# A nanobody against a HicB-like antitoxin domain

The target is a bacterial HicB-like antitoxin of toxin-antitoxin system domain-containing protein.

Target sequence: MAAKKIATQRYNIIYRPEPEGGFTVLVPSLPGCITWGKTLPEAKKMAIEAIRLYIETLQEAGEAAPQDAEVLASSVDVPVVSNKNNRKPALSHA

Starting nanobody, numbered sequentially along the chain: QVKLQQSGGGLVQPGGSLRLSCAASESNTGNYRIGWYRQAPGNQRELVATIIQYTVTFYADSVKGRFTISRDNAKNTVYLQMNNLEPGDTAVYYCNLRVLGGDGSSLDYWGQGTQVTVSS

Here is the predicted structure of the unmutated complex.
């Protein structure tokens, strides 16, 4: 009987809050891997499931799974022409 | 209980085409995939083509460029268009729906199977 070895791979995820509630989860290194959860803990569980399903499917199809690269995230402020009367940017620096 | 009703299949000459259908009795929420496996006598069941939810398709290397999976959401139905069929495609084709649970468990639903025979 061959010994079974459990391997853990890391995948970066991005949460996107939805206006109607809940969180969409995107997996940048796995094109098309998208899921959703009502709360952040649920969204994380859903992401793990979605990633497992994606990786399992790649393996069954005879394809190598992408390995996630280290990701750096940042934000930038971009000056744009705005409609000050109707819509405001989330940013208010003067 | 989800039920999968398959249709299509049959006997075709090499180079021919067939389209398989799999109708699901209800739509799914959450993480799932639906697609096709095949099994020839004496062989293990192998993945042919699958679609994860609404977004991403996967194909076995042996069928790439010849088979296309698609879906009709209004009918809860997936289709497998099989072109340029070869004798090696002869098998029983099974529709499969796989749903993952939050605890890492999985639940598989299988169609009844459809024979495809490619013979001259």
């Amino acid at each position: 009987m061959a010994a079974k070895k459990i391997a853990t791979q890391r995948y970066n995820i991005i949460y996107r809050p939805e206006p109607e509630g809940g969180f969409t989860v995107l997996v940048p290194s796995l094109p098309g891997c998208i899921t959703w959860g009502k709360t952040l803990p649920e969204a994380k569980k859903m992401a793990i499931e979605a990633i497992r399903l994606y990786i399992e499917t790649l393996q069954e199809a005879g394809e190598a799974a992408p390995q996630d690269a280290e990701v750096l995230a940042s934000s930038v402020d971009v000056p744009v022409v705005s409609n000050k009367n109707n819509r405001k940017p989330a940013l208010s620096h003067a | 209980q989800v039920k999968l009703q398959q249709s299509g299949g049959g006997l075709v000459q090499p180079g021919g085409s067939l389209r398989l259908s799999c109708a699901a009795s209800e739509s799914n929420t959450g993480n799932y995939r639906i697609g096709w496996y095949r099994q020839a006598p004496g062989n293990q069941r192998e993945l042919v083509a699958t679609i994860i939810q609404y977004t991403v398709t996967f194909y076995a290397d042996s069928v790439k460029g010849r088979f296309t999976i698609s879906r009709d959401n209004a009918k809860n139905t997936v289709y497998l268009q099989m072109n340029n069929l070869e004798p090696g495609d002869t098998a029983v084709y099974y529709c499969n729906l796989r749903v993952l649970g939050g605890d890492g468990s999985s639940l598989d639903y299988w169609g009844q199977g459809t024979q495809v025979t490619v013979s001259s």

All structures and effects described here are computational predictions, and real binding may differ.

## CDR2 and the surface facing it

Step 1 changes the binder's threonine 50 to isoleucine and threonine 55 to leucine. The prediction suggests essentially unchanged binding. Ile50 rests against target Thr57, which threonine only grazes, but Leu55 gives up a hydrogen bond to the backbone of target Gly32. Gain and loss may cancel, or both may be minor. The starting design remains the template, the best design so far, on which each step builds.

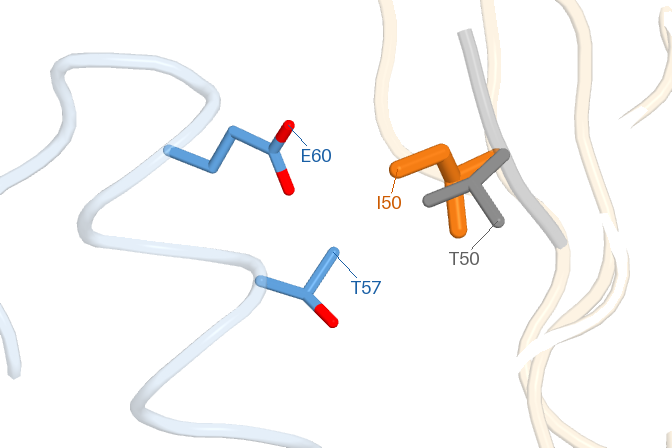
Threonine 50 to isoleucine near target Thr57 and Glu60, with the old side chain gray, the new one orange and target residues blue. The close-ups each come from a single predicted structure, whose polar contacts are dashed; a bond that most other predictions lack is treated as absent in the text.

Step 2 changes glutamine 53 to histidine and valine 56 to lysine. Probably, this leaves the binder holding the target about as tightly. Histidine, like glutamine, only brushes target Ile34. Lysine keeps valine's contacts with target Gly32 and Tyr54, plausibly through its hydrocarbon stem. The template stays.

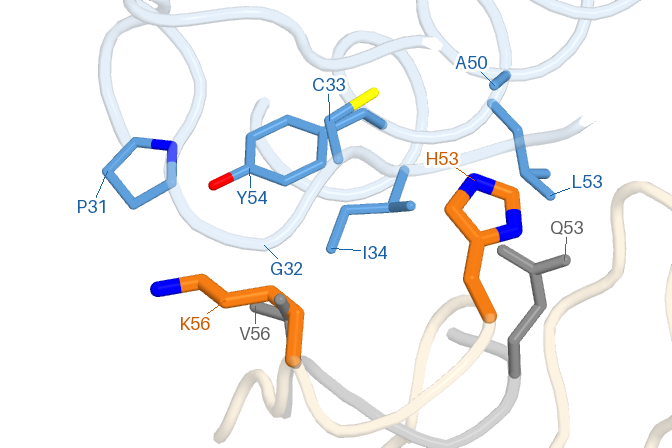
Valine 56 to lysine and glutamine 53 to histidine, with target Gly32, Ile34 and Tyr54.

In step 3, changing glutamine 53 to asparagine and glycine 104 to aspartate is expected to raise affinity. The shorter amide of Asn53 makes a hydrogen bond to the backbone of target Ile34, where glutamine makes little contact. Asp104 replaces a backbone hydrogen bond to target Arg52 with a salt bridge. Either could account for the gain, and both enter the template.

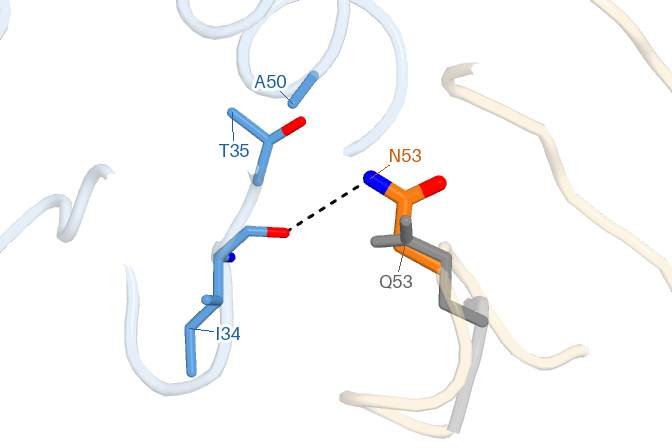
Glutamine 53 to asparagine, with target Ile34, Thr35 and Ala50.

In step 4, threonine 55 to histidine with phenylalanine 58 to tryptophan may leave the binder about as potent as the template. His55 loses the hydrogen bond to target Gly32. Trp58 trades target Tyr54 and Leu58 for Ala61 and Glu63, hydrogen bonding to the latter. The larger ring seems to relocate contact without improving it, and neither substitution is kept.

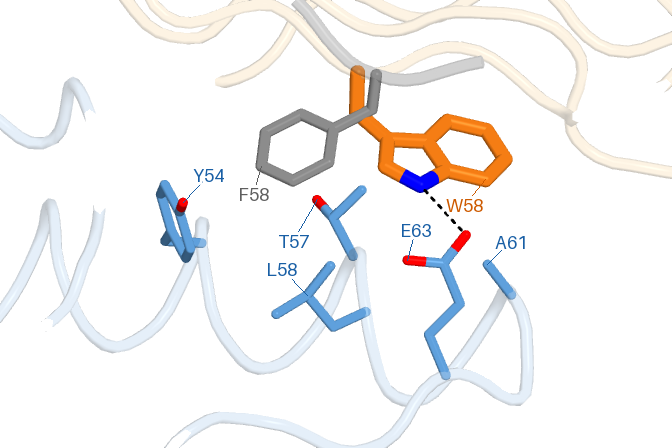
Phenylalanine 58 to tryptophan, with target Tyr54, Thr57, Leu58, Ala61 and Glu63.

Step 5 changes isoleucine 52 to glycine and arginine 98 to leucine. What this does, in the model, is sharply reduce binding. In the template, Ile52 lies against target Leu53, Tyr54 and Thr57, while Arg98 pairs with target Glu56. The variant cannot be placed reliably on the target and is dropped. Losing either the hydrophobic bulk or the charge could be responsible.

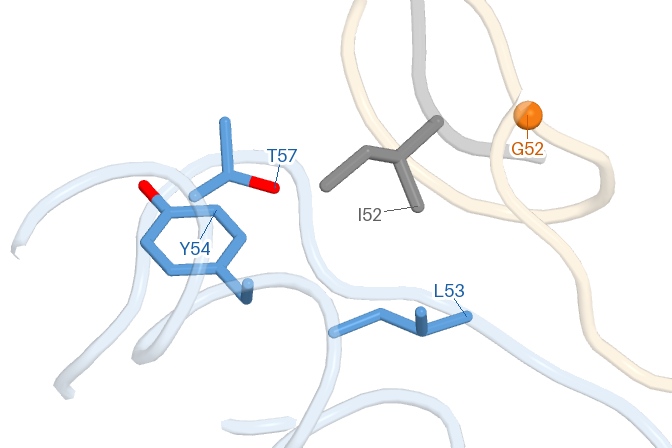
Isoleucine 52 to glycine, with target Leu53, Tyr54 and Thr57.

Step 6 changes asparagine 53 to serine and aspartate 103 to isoleucine. The prediction points to poorer binding. Ser53 loses the hydrogen bond to target Ile34, and a new one from the Ile103 backbone to target Arg52 apparently does not compensate. Asparagine may have just the reach needed, since serine, glutamine and histidine all miss that bond. The template is unchanged.

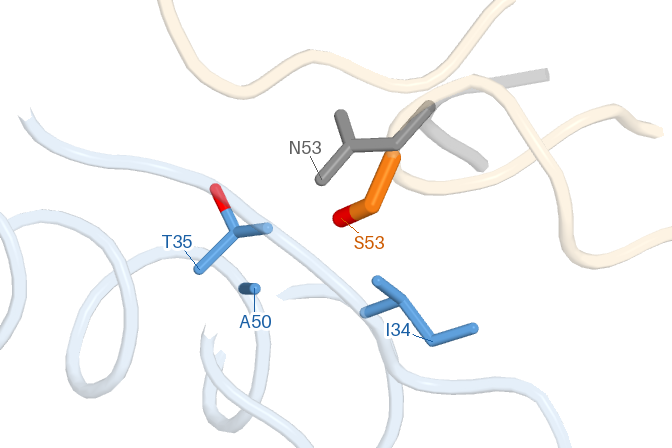
Asparagine 53 to serine, with target Ile34, Thr35 and Ala50.

## CDR1, CDR3 and the target's charged helical face

Step 7 changes arginine 33 to histidine and leucine 100 to phenylalanine. Probably, the binder now holds the target far less tightly. In the template, Arg33 lies along target Leu53, hydrogen bonds to Thr57 and forms salt bridges with Glu56 and Glu60, while binder Leu100 touches target Glu49 and Leu53. Histidine, shorter and mostly neutral, is unlikely to do arginine's work, though the added ring at 100 may also interfere. No dependable complex emerges, and the pair is discarded.

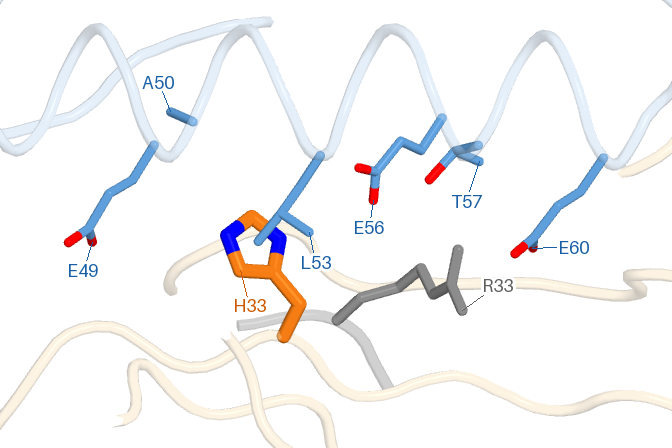
Arginine 33 to histidine, with target Leu53, Glu56, Thr57 and Glu60.

In step 8, tyrosine 32 to arginine with glycine 102 to threonine is expected to raise affinity. Position 32 hardly reaches target Leu53 with either side chain. Thr102, however, settles against target Lys45, where glycine has no side chain to offer. That makes threonine the likelier contributor, although binder Arg98 also gains contact with target Leu53. Both substitutions join the template.

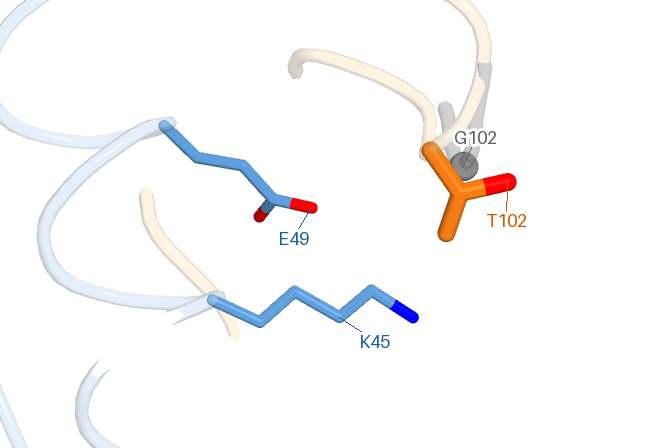
Glycine 102 to threonine, with target Lys45 and Glu49.

In step 9, valine 56 to alanine with leucine 100 to arginine may make the binder more potent than the template. Ala56 keeps the contacts with target Gly32 and Tyr54. Arg100 exchanges leucine's contacts with target Arg52 and Leu53 for a salt bridge to Glu56, and binder Arg98 gains one to target Glu60. Pairing with these acids plausibly outweighs bringing Arg100 close to the target's positive Arg52. Both substitutions are carried forward.

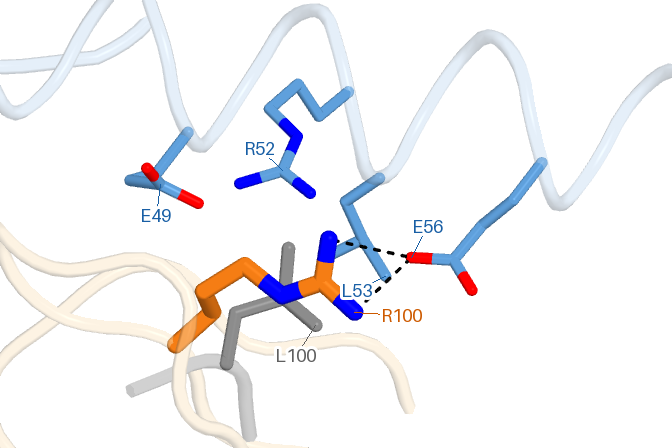
Leucine 100 to arginine, with target Glu49, Arg52, Leu53 and Glu56.

Step 10 returns arginine 32 to tyrosine and changes tyrosine 54 to glycine. The predicted effect is to leave binding much as it was. Neither binder position has substantial target contact before or after, which supports the inference that Thr102 mattered more in step 8. The template stands, with Arg32.

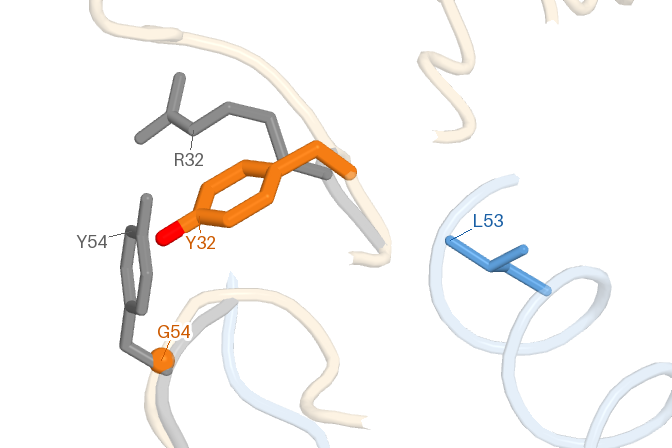
Arginine 32 to tyrosine and tyrosine 54 to glycine, with target Leu53.

Step 11 combines arginine 33 to histidine with glycine 101 to tryptophan. The model suggests much poorer binding. His33 only skims target Leu53, Thr57 and Glu60, losing arginine's hydrogen bond and salt bridge, and Trp101 adds no firm contact. Histidine 33 has now accompanied a large predicted loss with two different partners, which implicates the removal of arginine. Neither substitution is retained.

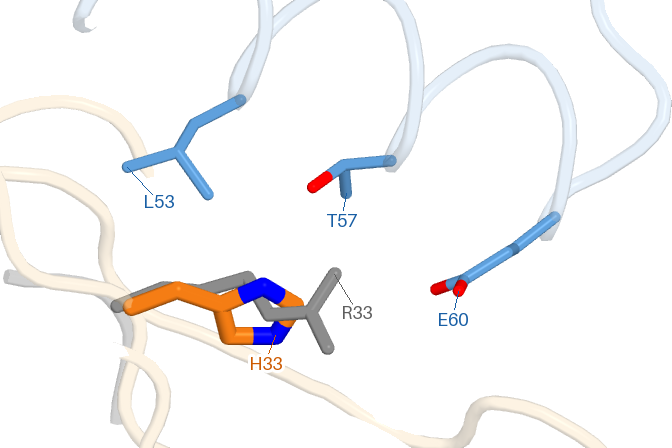
Arginine 33 to histidine, with target Leu53, Thr57 and Glu60.

## The rim and centre of the interface

Step 12 changes threonine 55 to alanine and threonine 102 to serine. Probably, this leaves the binder attached less tightly. Ala55 still touches target Gly32 but loses the hydrogen bond there and the contact with Ile34. Ser102 makes a backbone hydrogen bond to target Lys45 but no longer nestles against Lys45 and Met46. Since other variants tolerate losing the bond at 55, threonine's methyl group at 102 may be the greater loss. The template keeps both threonines.

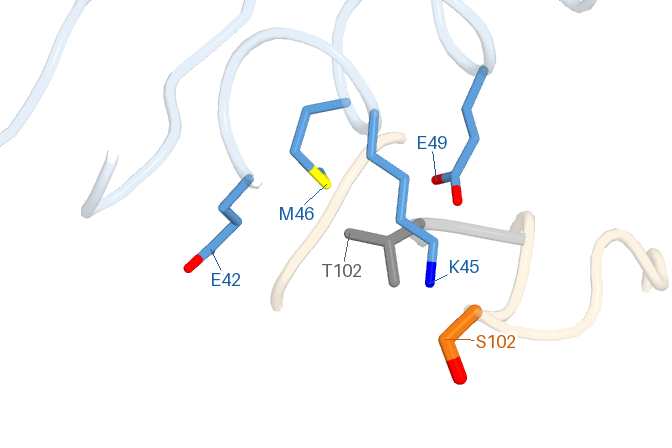
Threonine 102 to serine, with target Lys45 and Met46.

In step 13, phenylalanine 58 to alanine with aspartate 103 to tyrosine is expected to lower affinity. Alanine cannot cover target Tyr54, Thr57 and Leu58 as the ring does, and Tyr103 only grazes target Lys45. Binder Thr102 also loses its contacts, so the cost may arise at either end of the interface. The pair is set aside.

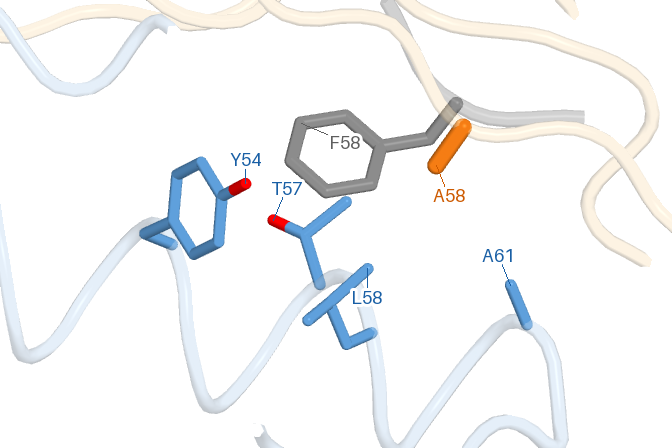
Phenylalanine 58 to alanine, with target Tyr54, Thr57 and Leu58.

In step 14, threonine 50 to valine with isoleucine 52 to aspartate may render the binder far less potent than the template. Val50 gains contact with target Thr57, but Asp52 holds none of isoleucine's contacts, and binder Asn53 and Thr55 lose their hydrogen bonds to the target backbone. A carboxylate is costly to bury against a largely nonpolar patch, so it probably unsettles the loop. The template is retained.

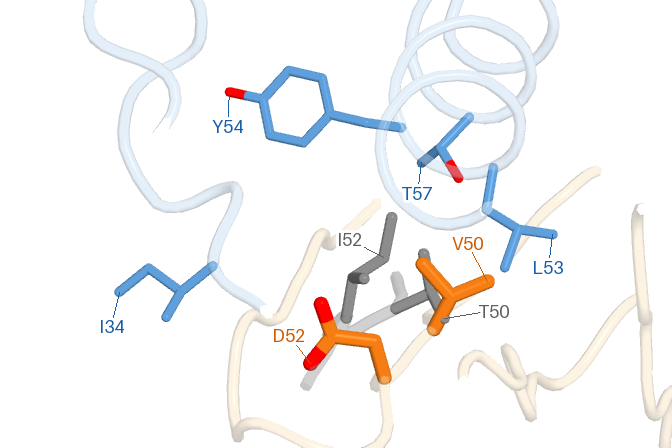
Isoleucine 52 to aspartate and threonine 50 to valine, with target Leu53, Tyr54 and Thr57.

Step 15 changes asparagine 31 to tyrosine and aspartate 104 to lysine. What this does, by prediction, is greatly reduce binding. Tyr31 touches target Ala50 and Leu53 but forfeits asparagine's hydrogen bonds to Thr35 and the Met46 backbone. Lys104 reverses the charge that paired with target Arg52, and the salt bridge disappears. The two losses cannot be weighed separately, and neither substitution is adopted.

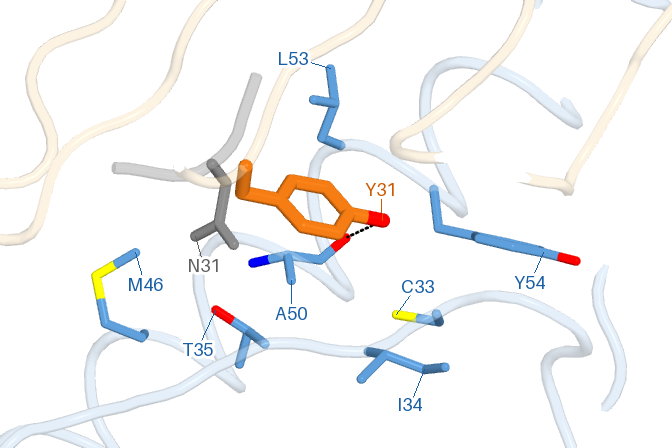
Asparagine 31 to tyrosine, with target Thr35, Met46, Ala50 and Leu53.

Step 16 changes threonine 55 to valine and aspartate 103 to glycine. The calculation suggests roughly unchanged binding. Valine has threonine's shape without its hydroxyl and still fits against target Gly32 and Ile34, so the hydrogen bond again looks dispensable. Position 103 scarcely meets target Glu49 in either form. The template stays.

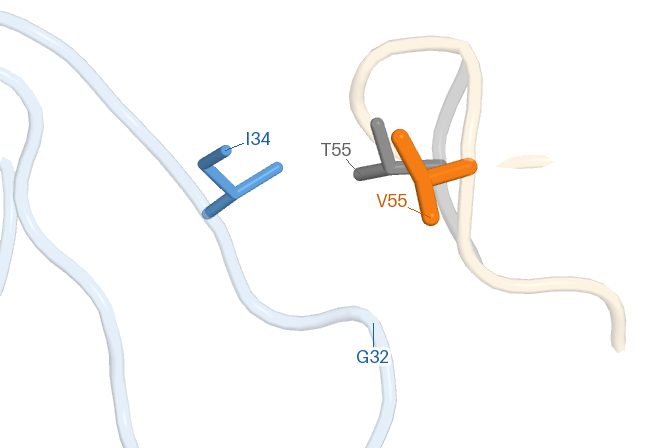
Threonine 55 to valine, with target Gly32 and Ile34.

Step 17 changes threonine 50 to asparagine and isoleucine 52 to arginine. Probably, the binder grips the target much less tightly. Its position on the target becomes too uncertain to read contacts from. Thr50 contributes little in the template, so the likelier cause is a long, charged side chain displacing the fit of Ile52 against target Leu53, Tyr54 and Thr57. The variant is dropped.

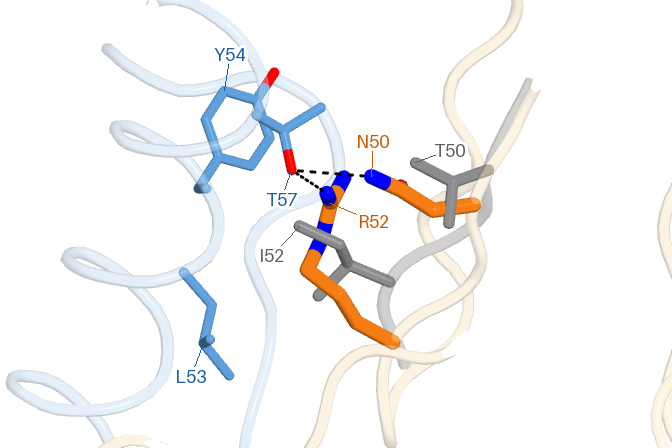
Isoleucine 52 to arginine and threonine 50 to asparagine, with target Leu53, Tyr54 and Thr57.

In step 18, threonine 55 to glutamate with glycine 101 to valine is expected to lower affinity. Glu55 stays against target Gly32 and Ile34, without the hydrogen bond or a partner for its charge. Val101 makes little contact, and neighbouring Thr102 comes away from target Lys45 and Met46. Glycine may let CDR3 take its preferred shape, but the contacts do not settle the cause. The template is unchanged.

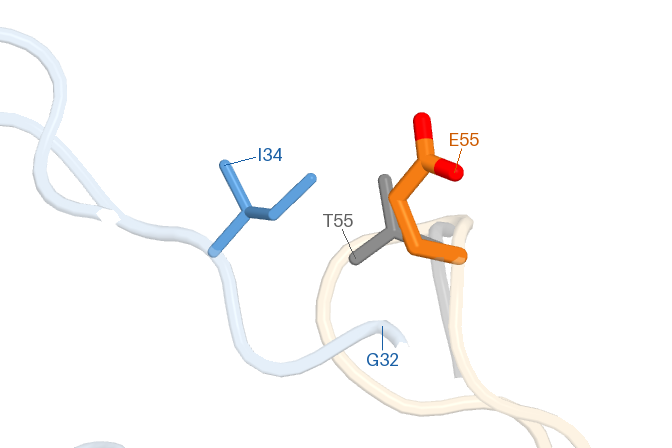
Threonine 55 to glutamate, with target Gly32 and Ile34.

## The whole interface

The best design is the template from step 9, which carries Arg32, Asn53, Ala56, Arg100, Thr102 and Asp104. It is predicted to bind far better than the starting nanobody, with a confidently modelled interface.

Final sequence: QVKLQQSGGGLVQPGGSLRLSCAASESNTGNRRIGWYRQAPGNQRELVATIINYTATFYADSVKGRFTISRDNAKNTVYLQMNNLEPGDTAVYYCNLRVRGTDDSSLDYWGQGTQVTVSS

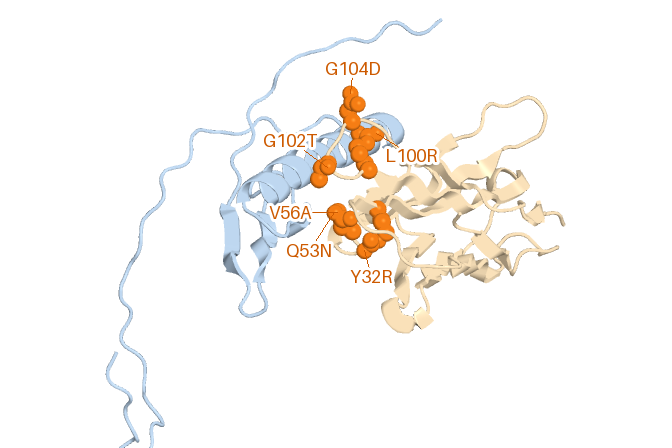
The final complex, with the target pale blue, the binder pale orange and side chains that differ from the start as orange spheres.

Because substitutions come in pairs, preferences at single positions are inferences. The predictions favor a hydrophobic centre, with binder Ile52 and an aromatic residue at 58 covering the target's Leu53, Tyr54, Thr57 and Leu58. Beside it they favor complementary charges: binder Arg33, Arg98 and Arg100 for target Glu56 and Glu60, and binder Asp104 for target Arg52. Short amides at binder positions 31 and 53 supply hydrogen bonds to the target's Ile34, Thr35 and Met46, while binder Thr102 fits against target Lys45 and Met46.

Binder positions 32, 54 and 56 look tolerant, as does 55 for threonine, valine, leucine or histidine. The predictions argue most strongly against glycine or a charge at 52 and histidine at 33. With less certainty, they favor keeping glycine at 101 and avoiding alanine at 58, a bulky ring at 31 or a positive charge at 104.